User: The target is a type II toxin-antitoxin system RelE/ParE family toxin from Shinella.

Target sequence: MGAFRFTESAETDVDTVISYTMATWGDAQADAYIGGLFHILELISENPSLGRARSELAEGLHSFPYREHLIFYLIHDDAILVVRVLAAKQGLKSSFFKR

Starting nanobody, numbered sequentially: QVQLVESGGGLVQAGGSLRLSCAASGRTLGIQLMGWFRQAQGKEREFVATIYAIDGSTYYTNSVKGRFTISRDDATNTVYLQMNSLKPEDTAIYYCAAKRFASLRDGYDPSVYDYWGQGTQVTVSS

The two are predicted to dock like this:
Amino acid sequence: MGAFRFTESAETDVDTVISYTMATWGDAQADAYIGGLFHILELISENPSLGRARSELAEGLHSFPYREHLIFYLIHDDAILVVRVLAAKQGLKSSFFKR
Amino acid sequence: QVQLVESGGGLVQAGGSLRLSCAASGRTLGIQLMGWFRQAQGKEREFVATIYAIDGSTYYTNSVKGRFTISRDDATNTVYLQMNSLKPEDTAIYYCAAKRFASLRDGYDPSVYDYWGQGTQVTVSS
Repeated sequence: MGAFRFTESAETDVDTVISYTMATWGDAQADAYIGGLFHILELISENPSLGRARSELAEGLHSFPYREHLIFYLIHDDAILVVRVLAAKQGLKSSFFKR
Repeated sequence: QVQLVESGGGLVQAGGSLRLSCAASGRTLGIQLMGWFRQAQGKEREFVATIYAIDGSTYYTNSVKGRFTISRDDATNTVYLQMNSLKPEDTAIYYCAAKRFASLRDGYDPSVYDYWGQGTQVTVSS
């Protein structure tokens, strides 16, 4: 049984996407986004190596695509820690993954 | 931005039953973990039961296993605690709690929950 957690930054990222989706497309689309996100996280938590290694951005970082975003996570104690959820078209910098 | 309102508490004889309800309102999208905690007079708040939205998994503290059942109605964002075979030791204020984006592994720890109800008193007389 896989497990996952979110950092405060990752929670904020998802809340921003939810708020935008609700405002633009309505509650049904936001609910679909959230449902899909948690299904993907369950998949990743069961096999964390599914994501792409992103050592160029931070040690141990992995990414996995979901819709218009990339899920960034670390693997820790047989669980994953979601550290950011960022737009797939966004330029990426190591500073996005600092504490 | 999430409000939790408990109801269903009261006075009941030992061996009796009560059903607690916790209605969630506000920005409820993304609530993944809901649980019940209780606090007896003079004691710390303790874990009772939790339910995880991803797969419906439930977990209970040992002293309530087989007697209490947590359940969730997705359509109404309401969580229930069916309490059967009540004992005087179950007397406490019962609190509903919720966390968005949480792992079930943290469900027993009150410090991980962001939202709390005001509580409902359950008193079990002998």

Reply: Every structure and outcome here is predicted, and none comes from a binding measurement.

User: What happens with G30M in the binder's CDR1 and F101Y in its CDR3?

Reply: The pair is predicted to be damaging. Originally, G30 grazes target I34, and F101 rests against target F6, E11, V14 and F38. The variant has no reliable pose to explain the setback, and the starting design stays.

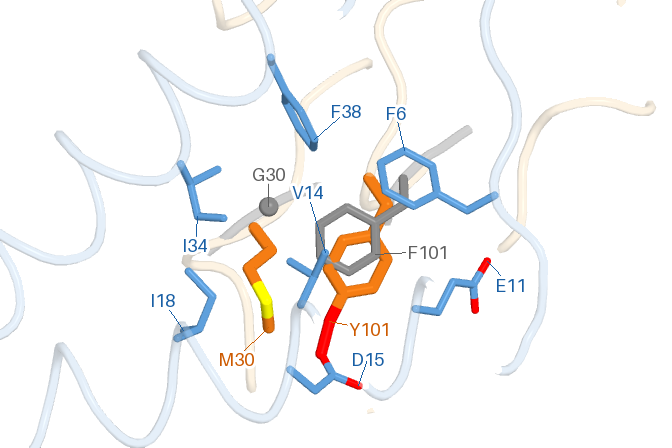
F101Y and G30M near target F6, D15, I34 and F38, with old side chains gray, new ones orange and target residues blue. The close-ups each come from a single predicted structure, whose polar contacts are dashed; the text goes by what most predictions agree on, which may be fewer bonds.

User: And those two replacements together with L104H in CDR3?

Reply: This combination is predicted to be advantageous and becomes the best design so far. In a shifted pose, M30 reaches target I34 and F38, hydrophobic partners that suit methionine. Y101 keeps F6, E11 and V14 while hydrogen bonding to target D15 and the backbone of E11 and D15. Binder R100 adds a salt bridge to target E11 alongside its existing one to D15.

Only L104H separates this variant from the previous one. Yet H104 merely brushes target E42, where leucine had no stable contact, so its own contacts do not explain the reversal.

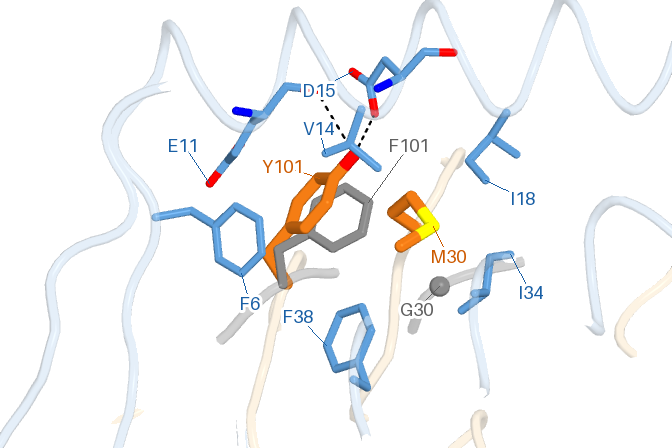
F101Y and G30M beside target E11, D15, I34 and F38.

User: Building on that, what about L29V, Y52R and Y101V?

Reply: These are predicted to be severely damaging, with no dependable pose. Binder L29 lay against target D15 and I18, and Y52 in CDR2 skimmed target F38. Valine at 101 lacks tyrosine's ring and hydroxyl, a plausible cause, though three replacements share the blame.

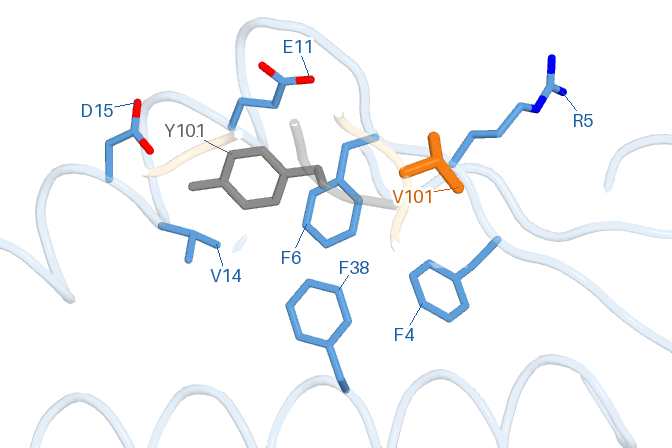
Y101V laid onto the earlier pose, near target F6, E11, V14 and D15.

User: How about L29T with I54G?

Reply: The variant is predicted to be damaging. T29 trades leucine's packing for a hydrogen bond to target D15. In CDR2, glycine has no side chain to replace I54 against target F38, and that loss may outweigh the new bond.

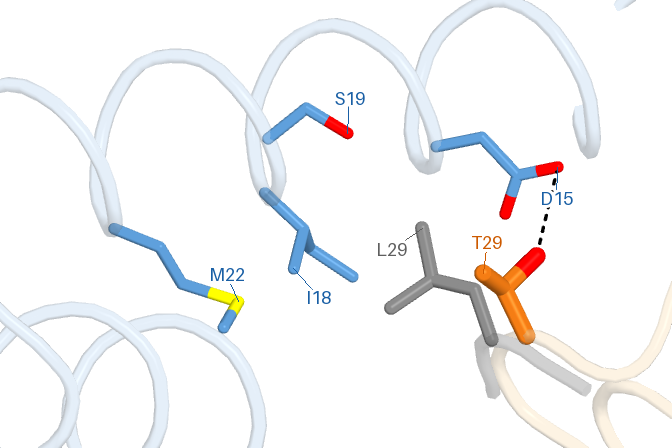
L29T beside target D15, I18, S19 and M22.

User: What if L29T comes with Q32N instead?

Reply: That pairing is predicted to be advantageous and is carried forward. T29 packs against target D15 and I18 as leucine did, while the shorter N32 largely withdraws from target F38. Elsewhere, binder R27 gains a hydrogen bond to target T12, S103 gains one to the backbone of target F4, and M30 reaches target I18, although R105 loses its hold on target M1 and G2. The benefit may be indirect. Since L29T appears here too, I54G looks the likelier problem in the previous variant.

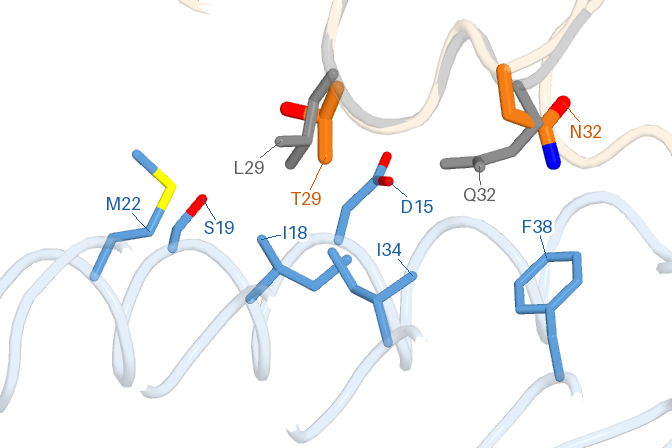
L29T and Q32N near target D15, I18, I34 and F38.

User: What do Y101H and S103P do?

Reply: They are predicted to be highly damaging, and the binder's placement becomes uncertain. Histidine is shorter than tyrosine and may not span target F6 to D15. Proline has no backbone NH and restricts the loop, which could disrupt the hydrogen bond from S103 to target F4.

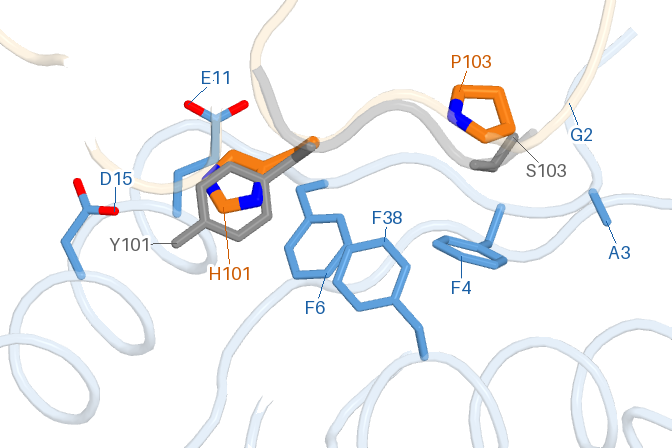
Y101H and S103P laid onto the earlier pose, near target F4, F6, E11 and D15.

User: And I54K with R100Y?

Reply: This too is predicted to be very damaging, leaving no credible pose. Tyrosine cannot reproduce R100's salt bridges to target E11 and D15, and lysine brings a charge to where I54 met the nonpolar target F38. Either mismatch could be responsible.

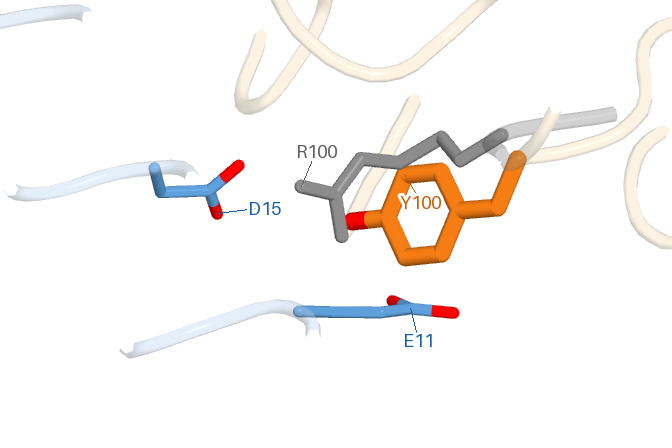
R100Y laid onto the earlier pose, beside target E11 and D15.

User: What about H104L and D106L in CDR3?

Reply: The double replacement is predicted to be damaging. H104 only grazed target M1, D106 had no lasting contact, and neither leucine finds a partner. Binder T29 also loses target I18. The contacts say little, but exposed hydrophobic side chains may suit this loop poorly.

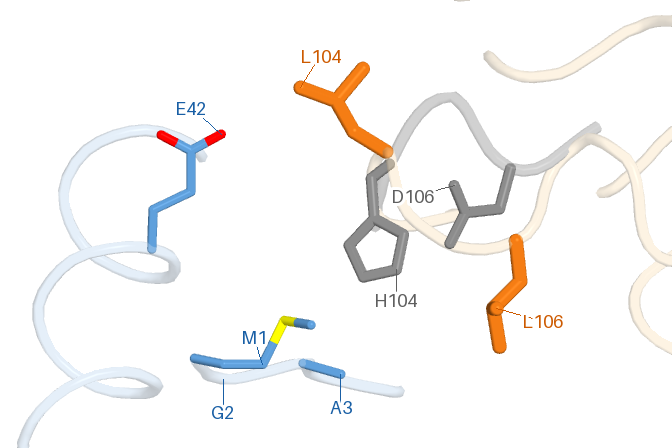
H104L and D106L near target M1, G2, A3 and E42.

User: How does M30Y with Y101H fare?

Reply: It is predicted to be strongly damaging, and no clear pose emerges. The flexible M30 fitted against target I18, I34 and F38, where a rigid ring may be too bulky. Y101H also accompanied an earlier large drop, so M30Y need not be the cause.

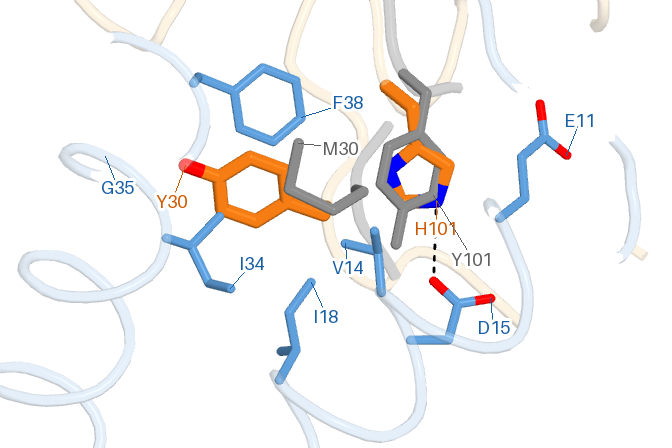
Y101H and M30Y near target D15, I18, I34 and F38.

User: And R100Y with Y101I?

Reply: Together they are predicted to be severely damaging. There is no trustworthy pose, but the new side chains can supply neither R100's salt bridges nor Y101's side-chain hydrogen bonding. That probably leaves the acidic target E11 and D15 short of partners.

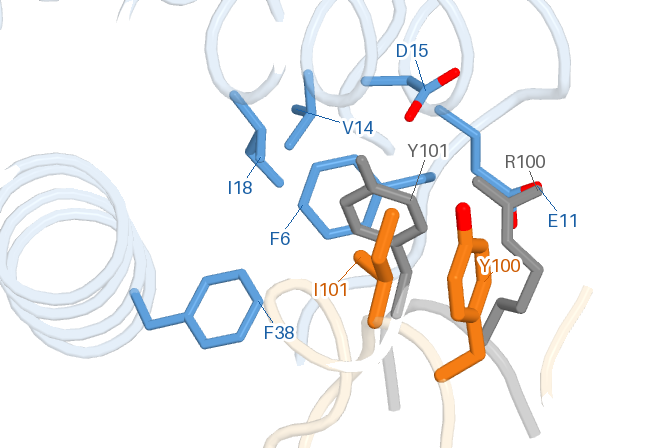
Y101I and R100Y near target F6, E11, V14 and D15.

User: What comes of S103D and H104N?

Reply: This variant is predicted to be advantageous and becomes the best design so far. D103 keeps serine's packing and hydrogen bond to the backbone of target F4, while N104 gives up histidine's faint contact with target M1. Nearby, binder R105 now lies along target M1 and A3 and bonds to the G2 backbone, though M30 loses target I18. The two polar residues may help position R105, but neither can be credited alone.

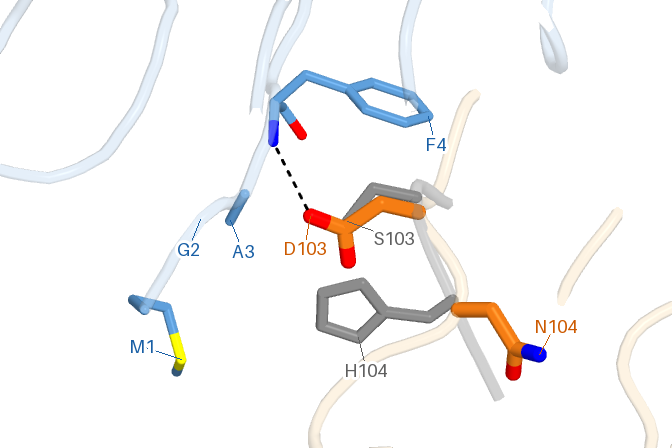
S103D and H104N beside target M1, G2, A3 and F4.

User: From there, what about T29K and I54Y?

Reply: They are predicted to be very damaging, with no settled pose. T29 sat against target D15 and I18, and I54 against target F38. Lysine might seem a good partner for D15, but both replacements are larger and may crowd these contacts.

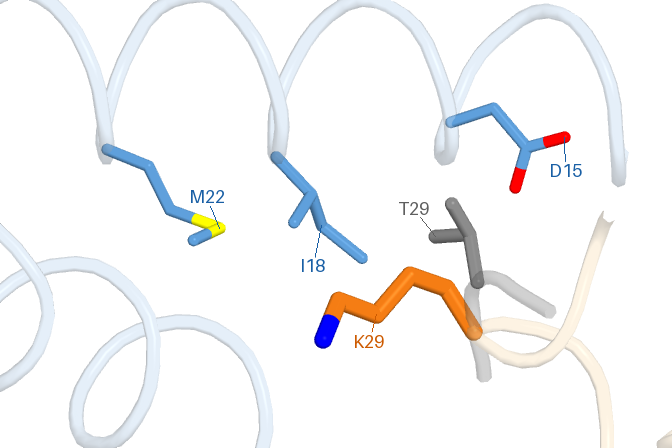
T29K laid onto the earlier pose, near target D15, I18 and M22.

User: What about I54P, Y101F and N104L?

Reply: The trio is predicted to be highly damaging. F101 still packs against target F6, E11 and V14, but loses D15 and all of tyrosine's hydrogen bonds. P54 lets go of target F38, L104 makes no stable contact, and binder R105 slips off target M1 and A3. Several losses probably add up.

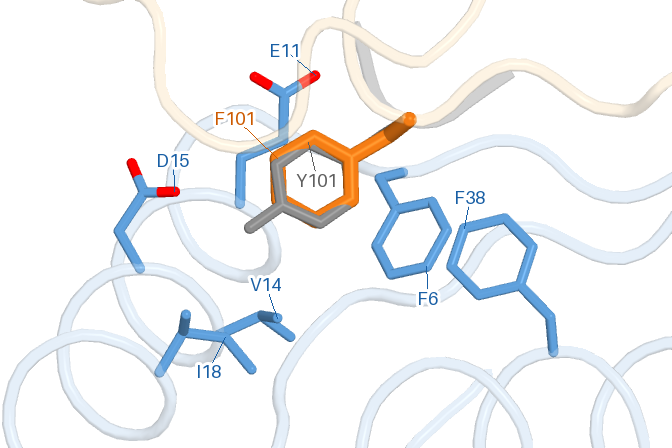
Y101F among target F6, E11, V14 and D15.

User: And Y101F with R105Y?

Reply: That is also predicted to be strongly damaging. F101 again lacks the hydrogen bonds, suggesting that tyrosine's hydroxyl matters. However, Y105 also keeps only a contact with target M1, whereas arginine lay along M1, G2 and A3 and bonded to the backbone of the first two.

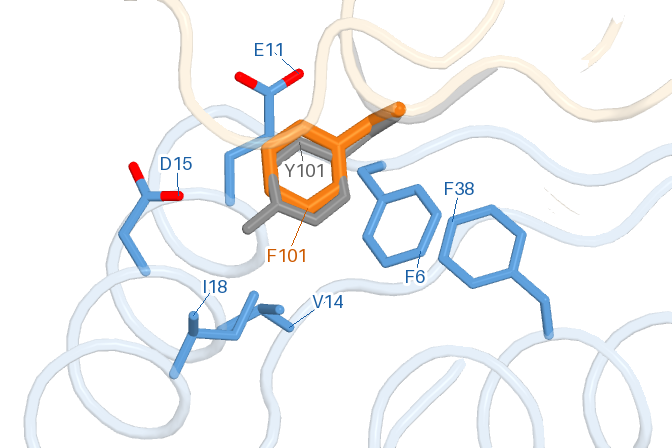
Y101F beside target F6, E11, V14 and D15.

User: What happens with Y101R and D106I?

Reply: This pair is predicted to be severely damaging and gives no convincing pose. Arginine could complement target E11 and D15, but probably substitutes poorly for a ring against target F6 and V14. D106 had no stable contact, so any effect of isoleucine is unexplained.

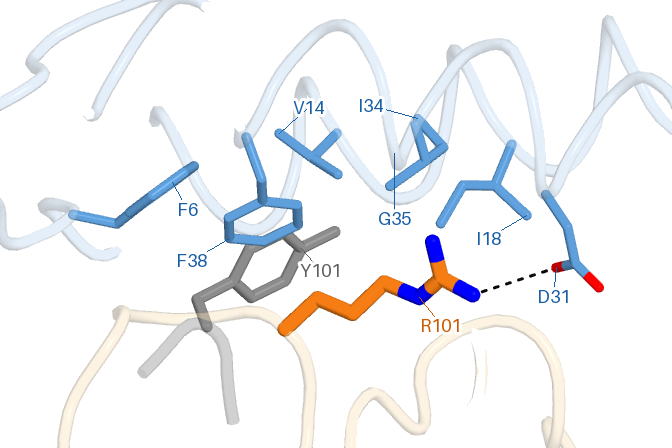
Y101R near target F6, V14, I18 and F38.

User: And M30I with D103Y?

Reply: The variant is predicted to be very damaging, and it adopts a different pose. Y103 leaves target F4 for F6, E11, V14, D15 and F38, hydrogen bonding to D15 and taking roughly the site Y101 held. I30 keeps target I34 but swaps F38 for D31. A second tyrosine may compete for that site at the expense of the original arrangement.

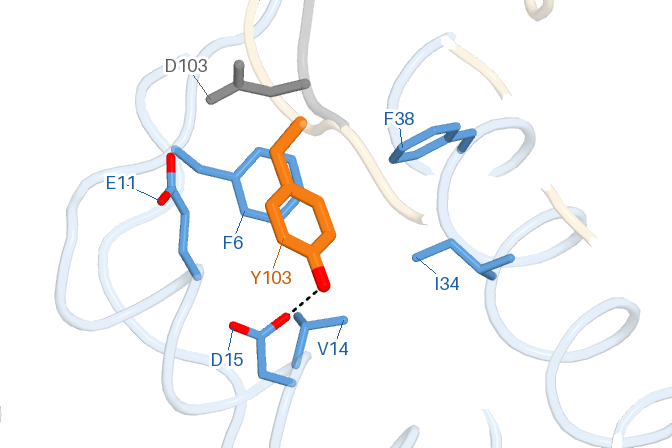
D103Y near target F6, E11, D15 and F38, with the old binder laid onto the new pose.

User: Which design is best overall, and what does this target want?

Reply: The best carries L29T, G30M, Q32N, F101Y, S103D and L104N. It is predicted to be far better than the start, with a confidently modelled interface.

Its sequence is: QVQLVESGGGLVQAGGSLRLSCAASGRTTMINLMGWFRQAQGKEREFVATIYAIDGSTYYTNSVKGRFTISRDDATNTVYLQMNSLKPEDTAIYYCAAKRYADNRDGYDPSVYDYWGQGTQVTVSS

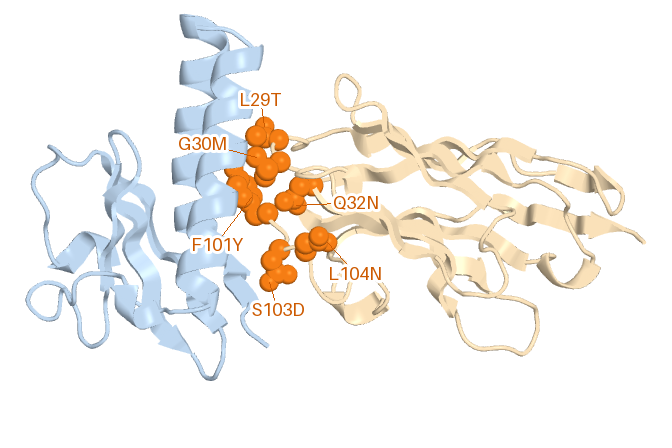
The final complex, with the target pale blue, the binder pale orange and side chains that differ from the start as orange spheres.

Replacements always came in groups, so preferences at single positions are inferences. The predictions favor tyrosine at binder position 101, packing against target F6 and V14 and hydrogen bonding around E11 and D15. They favor arginines at 27 and 100 facing the acidic target E8, E11 and D15, and another at 105 along target M1 to A3.

Medium-sized hydrophobic side chains, M30 and I54, suit the target's I34 and F38 patch, and a compact T29 fits against D15 and I18. A small polar residue at 103 pairs with the target's F4 backbone, with polar neighbors favored at 104 and 106.

The predictions argue against replacing Y101, removing the charge at 100 or 105, giving up the F38 contact at 54, adding bulk at 29, 30 or 103, and placing hydrophobic side chains at 104 and 106.